Student: The target is the PqqA peptide chaperone from Campylobacterales. Its site mixes oily side chains with charged and polar ones, so how can a nanobody cover the first without stranding the others away from water?

The target sequence is: MHKEKLIAVNNHFQLQFEKAQDCFVLLYPEGMVQLNQSAGEIMNQCDGTKNFNQIVETLEKKFDMSGLEKDVEAFFTEAFERKWVNYVD

The starting nanobody is: ELQLVESGGGLVQAGGSLTVSCAASGRPVILDAMGWSRQAPGKERELVAVIELFGSAKYADTVKGRFTISRDNAKNTLYLQMNSLKPEDTAMYYCAAKTVYREDEDYWGQGTQVTVSG

Folding the sequences together gives this model.
Amino acid sequence: MHKEKLIAVNNHFQLQFEKAQDCFVLLYPEGMVQLNQSAGEIMNQCDGTKNFNQIVETLEKKFDMSGLEKDVEAFFTEAFERKWVNYVD
Amino acid sequence: ELQLVESGGGLVQAGGSLTVSCAASGRPVILDAMGWSRQAPGKERELVAVIELFGSAKYADTVKGRFTISRDNAKNTLYLQMNSLKPEDTAMYYCAAKTVYREDEDYWGQGTQVTVSG
């Protein structure tokens, strides 16, 4: 994982909050992926302006928490494998 | 390698209170959706309560106002405080963790028995 590179939602997907389902979803032409709330909040930070460390810091500040680095890194390992996000340069 | 172990079950009189706990080990569960489900003899497992790190707790209608789900991230532990217990709350109570994807398989504990008499 390249922690210094900026991260964005892959433009194949559109991240959206669905009130009827009370969750974030990733929309794509053939369907959608439902995310738990924590995954949705992480994806919501992936706008191409932040790297991994900045995303962790933003989430820790937003939710007044610490110790998120390992869980967020595990999330991105899976999110990159599924091509939900990519690096922006 | 995530393991969930429930404890705190037992026999309690109707109208009484009980707290069950779920200790998680193997990895932090801070970003997981954590929840309690229950299964009475001869019935389907039903969702009781769920909580996520960034979200509000949600409850089944049958337990709203009586049960409170909470978590202690420092102890990697999930709790269910059960008040005003009724005989129909008698069930095996299971802790569950759902990873960041709602479609992924859940992790389940072995359960703790709660029996409400009277």

Tutor: We can compare each mutant with the template, the best design so far. All structures and binding effects here are computed predictions, not measurements. Mutations are always in the binder, and numbering runs sequentially along each chain, without an antibody scheme.

Student: What does R102E do in CDR3? The start has no reliable pose, so the arginine's partners are unknown.

Tutor: Predicted affinity is essentially unchanged. The pose stays uncertain after the charge reversal, and the start remains the template.

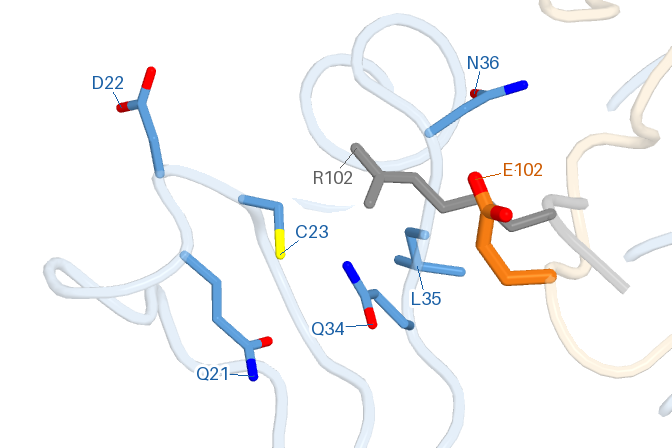
R102E near target Q21, Q34 and N36, with the old side chain gray, the new one orange and target residues blue. Each close-up shows one of several predicted models, with close polar atoms joined by dashes; the discussion ignores those that don't recur across predictions.

Student: And I30S in CDR1 with G55A in CDR2, again without known partners?

Tutor: Predicted affinity increases, and this becomes the template. A pose emerges in which S30 hydrogen-bonds to target D71 and A55 grazes target Q37. A hydroxyl plausibly suits that carboxylate, but either mutation could be responsible.

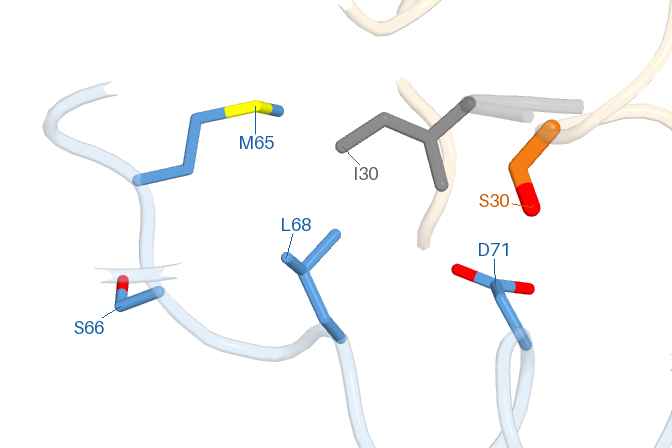
I30S near target L68 and D71.

Student: In CDR3, Y101 rests against target V33, R82 and W84 and hydrogen-bonds to E78 and R82. What about Y101V?

Tutor: Predicted affinity increases greatly, so V101 is carried forward. It keeps target V33 and W84, while binder V100 reaches W84 and binder D104 forms a salt bridge with target R82. The smaller side chain probably lets the loop settle better.

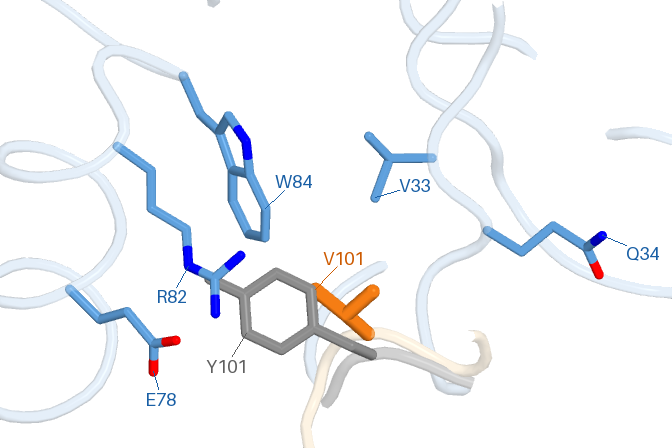
Y101V among target V33, E78, R82 and W84.

Student: V100 touches target N36, A39 and W84, and E103 hydrogen-bonds to target Q34's backbone and side chain. What follows from V100I with E103D?

Tutor: Predicted affinity holds about level, and the template stays. I100 adds target F75 and E78, but D103 hardly reaches Q34, and the salt bridge goes. Gains and losses may cancel.

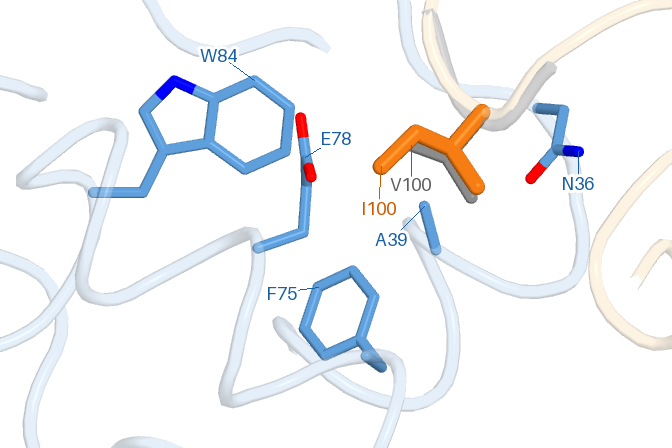
V100I among target N36, F75, E78 and W84.

Student: What if E103, with those bonds to target Q34, changes alone as E103H?

Tutor: Predicted affinity decreases. Histidine still bonds to Q34's side chain but misses its backbone, which suggests the backbone bond matters.

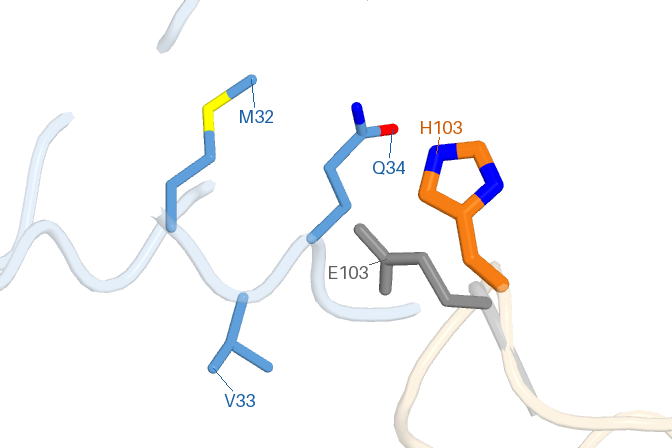
E103H beside target V33 and Q34.

Student: In CDR1, L31 lies against target S38, I42 and F75, its backbone bonding to N36, which binder D32 only brushes. How does L31M with D32S fare?

Tutor: The pair decreases predicted affinity. S32 hydrogen-bonds to target S38, but M31 merely skims D71. Losing leucine's contacts is a likely cost, though the mutations are not separated.

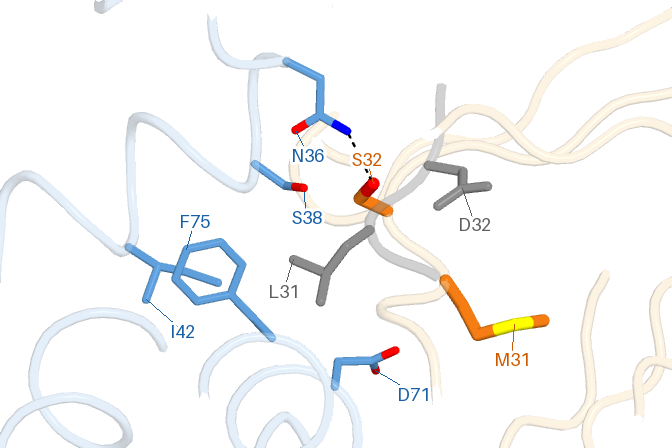
L31M and D32S near target N36, S38, D71 and F75.

Student: And E103D alone, at the glutamate that holds target Q34?

Tutor: Predicted affinity decreases. Aspartate keeps the charge but scarcely meets Q34, so reach seems important. Since adding V100I brings this mutant level with the template, isoleucine probably compensates.

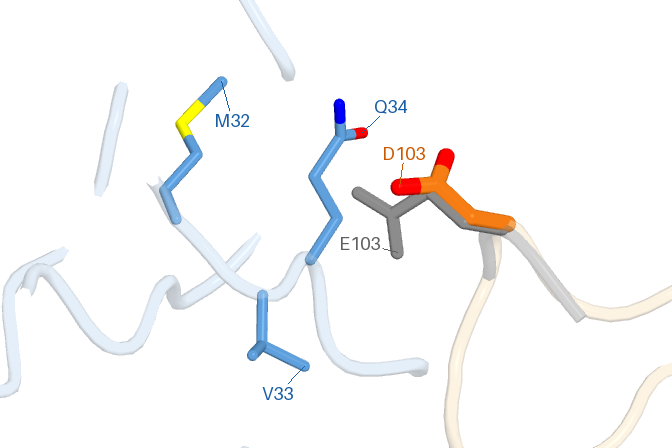
E103D beside target V33 and Q34.

Student: R102 lies along target C23, Q34, L35 and N36 and bonds to Q21's backbone, while V100 meets target A39 and W84. What about V100Y with R102Q?

Tutor: Together they decrease predicted affinity. Y100 adds target F75 and a hydrogen bond to E78, but Q102 loses Q21 and C23. Binder T99 and E103 each lose a hydrogen bond too, so either mutation may unsettle the loop.

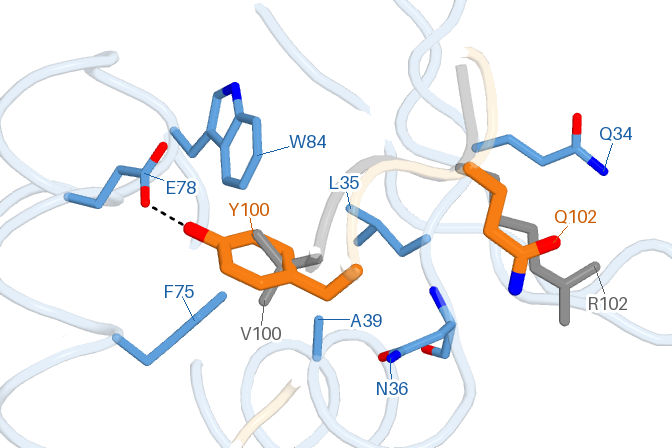
V100Y and R102Q near target Q34, N36, F75 and E78.

Student: D32 and A33 both sit at the fringe of target N36. What do D32Q and A33H do?

Tutor: Predicted affinity decreases sharply. Q32 bonds to target S38 and H33 remains marginal, while binder S30 loses its bond to D71 and binder L31 loses N36 and F75. The added bulk may displace CDR1.

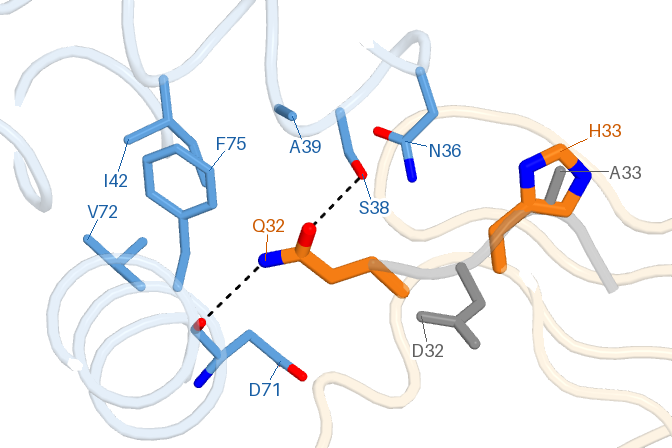
D32Q and A33H near target N36, S38, D71 and F75.

Student: S30 touches and hydrogen-bonds to target D71. How about S30Y?

Tutor: There is a large decrease in predicted affinity. The ring leans on target D71 and A74 without that bond, and binder D104 loses its salt bridge. Tyrosine presumably holds its hydroxyl too far out.

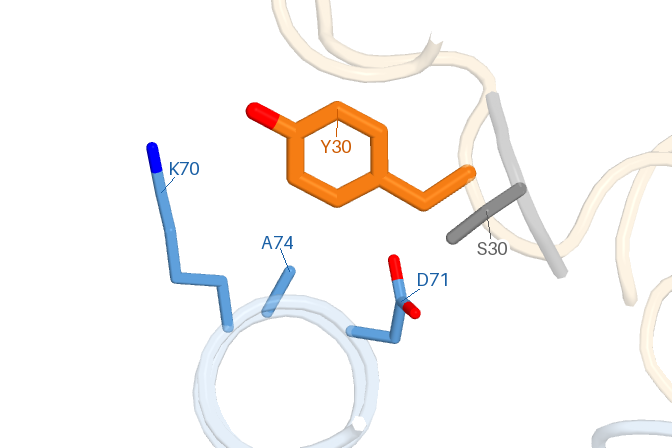
S30Y beside target K70, D71 and A74.

Student: In CDR3, K98 grazes target N36, and T99 bonds to it through its own backbone. What of K98N with T99N?

Tutor: Predicted affinity decreases. Both contacts survive, so they do not explain the result, although the salt bridge to target R82 disappears.

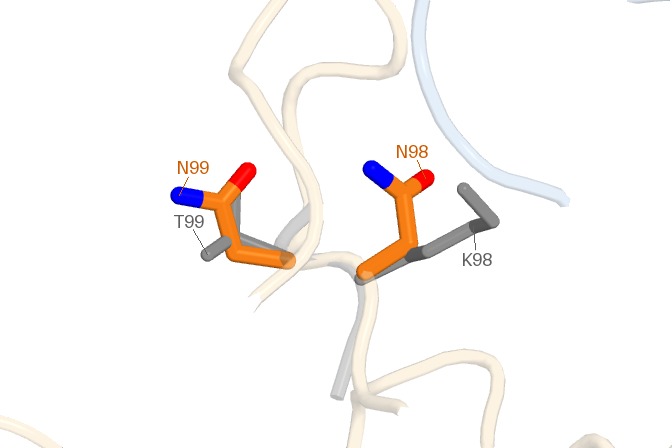
K98N and T99N, with no target residue close enough to draw.

Student: L31 touches target S38, I42 and F75, and E52 in CDR2 bonds to target Q37's backbone. What happens with L31F and E52T?

Tutor: This mutant's predicted affinity decreases. F31 contacts target A74, F75 and E78, and T52 bonds to Q37's side chain instead. The ring may fit leucine's space poorly, but the changed hydrogen bond could also count.

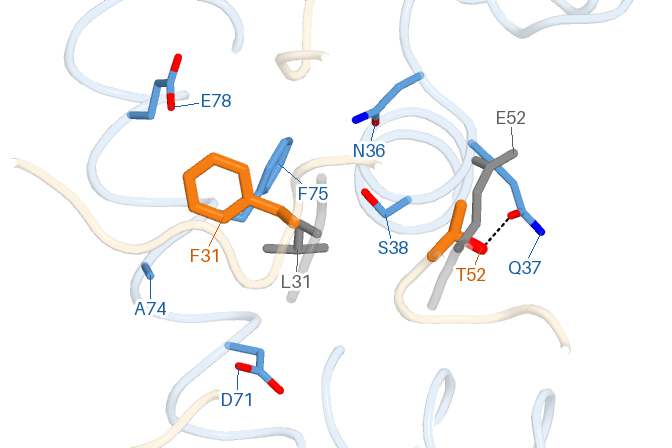
L31F and E52T near target Q37, A74, F75 and E78.

Student: F54 in CDR2 sits among target S38, E41, L59, F63, M65 and L68. And F54N?

Tutor: Predicted affinity decreases steeply. Of those partners only F63 remains, and binder L31 also loses contacts. A small polar amide probably cannot fill this largely hydrophobic patch.

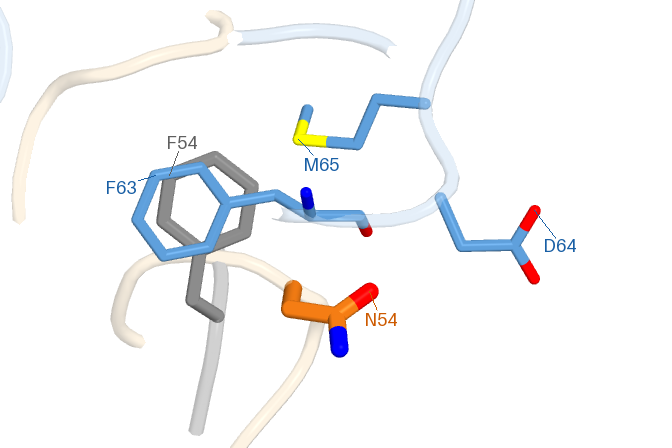
F54N near target F63, D64 and M65, with the old binder laid onto the new pose.

Student: What about F54Y in that patch, together with V101Y, where valine meets target V33 and W84?

Tutor: Predicted affinity decreases greatly, and no dependable pose remains. Restoring Y101 reverses a favorable mutation and likely contributes, so we cannot judge Y54 separately.

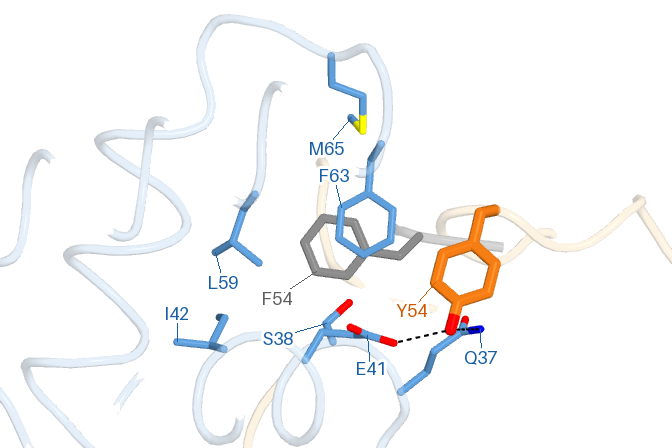
F54Y near target E41, L59, F63 and M65.

Student: K98 is barely in reach of target N36, and V100 touches N36, A39 and W84. How does K98Q with V100I do?

Tutor: Predicted affinity increases, and both enter the template. Q98 stays peripheral, while I100 extends to target F75 and E78. Its extra carbon probably fills space, consistent with the earlier E103D comparison, though Q98 may contribute. The salt bridge to target R82 is lost, so it appears dispensable.

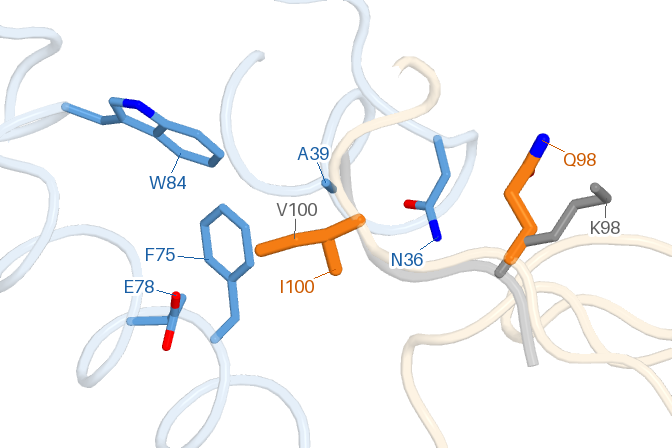
V100I and K98Q, with target N36, F75, E78 and W84.

Student: D32 brushes target N36, and R102 still bonds to target Q21's backbone. What do D32N and R102F give?

Tutor: A large decrease in predicted affinity. N32 remains marginal, and F102 keeps arginine's other contacts but cannot make the Q21 bond. Binder T99 also loses its bond to N36. These losses may matter, but N32's share is unknown.

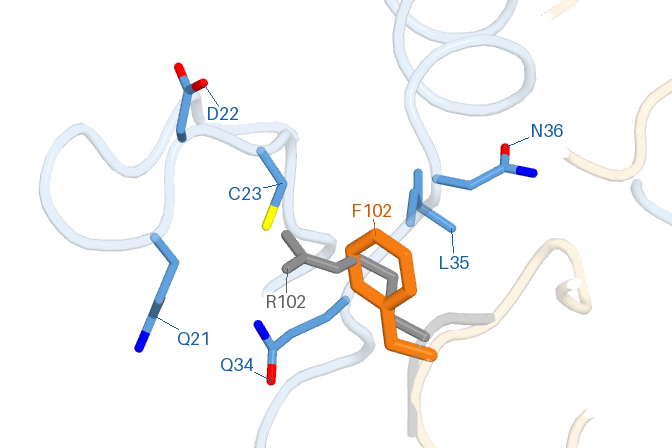
R102F near target Q21, C23, Q34 and N36.

Student: A55 only skims target Q37. What if A55F accompanies R102K, replacing the arginine that reaches target Q21?

Tutor: Predicted affinity barely moves, so the template stands. F55 gains target Q37, E41 and F63, while K102 loses the Q21 bond, and binder L31 and F54 each lose a backbone bond. New packing may offset those losses.

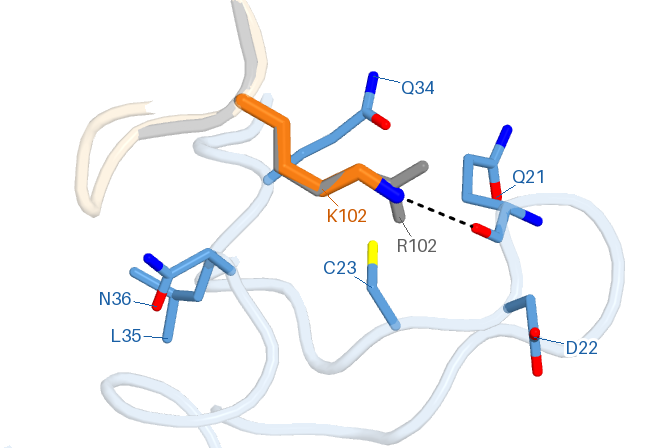
R102K near target Q21, C23, Q34 and N36.

Student: In this template, L31 touches target D71, A74 and F75, and its backbone bonds to N36 and S38. What about L31K?

Tutor: Predicted affinity decreases strongly. Lysine makes only glancing contact with target S38, and binder S30 loses D71. Burying a charge beside F75 is probably costly, even with an acid nearby.

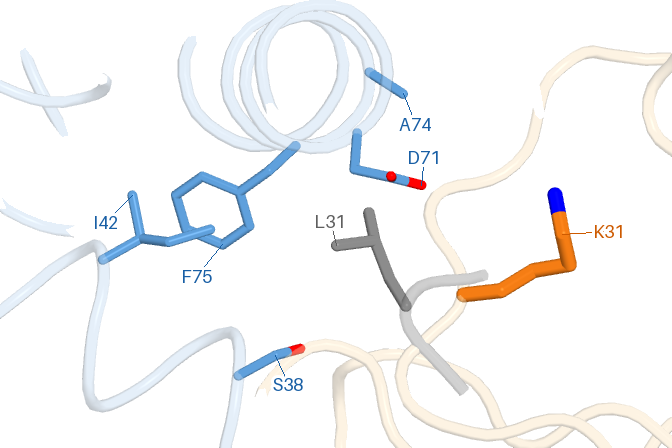
L31K near target S38, D71, A74 and F75.

Student: And S30Y with F54K, where serine bonds to target D71 and phenylalanine covers the patch around target L59 and F63?

Tutor: Again predicted affinity decreases by a wide margin. Y30 touches D71 without a hydrogen bond, and K54 retains only F63. Both probably hurt, given the single mutants at these positions.

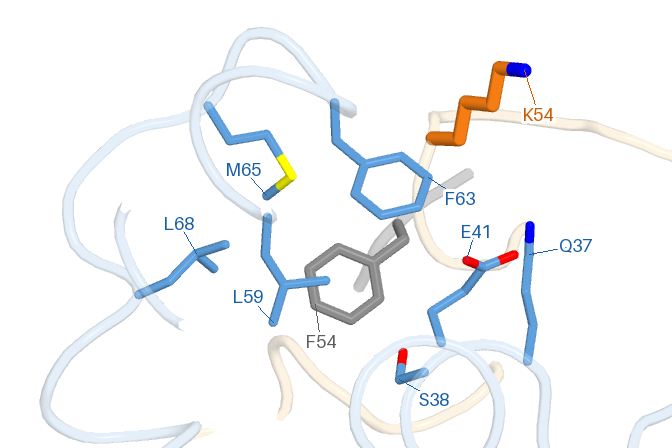
F54K near target E41, L59, F63 and L68.

Student: Which design ranks highest overall?

Tutor: The one carrying I30S, G55A, K98Q, V100I and Y101V. Its predicted affinity is far above the start's, and its interface is confidently modelled.

Its sequence is: ELQLVESGGGLVQAGGSLTVSCAASGRPVSLDAMGWSRQAPGKERELVAVIELFASAKYADTVKGRFTISRDNAKNTLYLQMNSLKPEDTAMYYCAAQTIVREDEDYWGQGTQVTVSG

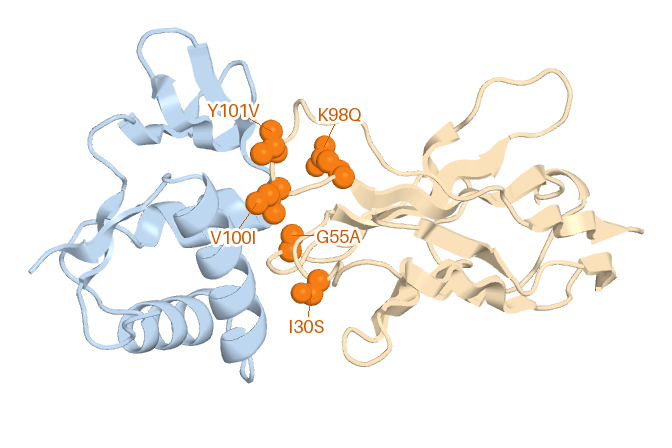
The whole final complex, with the target pale blue, the binder pale orange and side chains that differ from the start as orange spheres.

Student: So what does this target want from a binder?

Tutor: The predictions favor well-sized hydrophobic side chains: leucine at binder position 31 against target F75, phenylalanine at 54 among target L59, F63, M65 and L68, isoleucine at 100 by target F75 and W84, and valine at 101 on target V33 and W84.

Around these, they favor polar groups with suitable reach: serine at 30 for target D71, glutamate at 103 for target Q34 and, less certainly, arginine at 102 for target Q21. The CDR3 backbone also pairs with that of target Q34 and N36.

They disfavor tyrosine at 30 or 101, lysine at 31, a polar replacement such as asparagine at 54, aspartate or histidine at 103, and enlarging 32 and 33 together.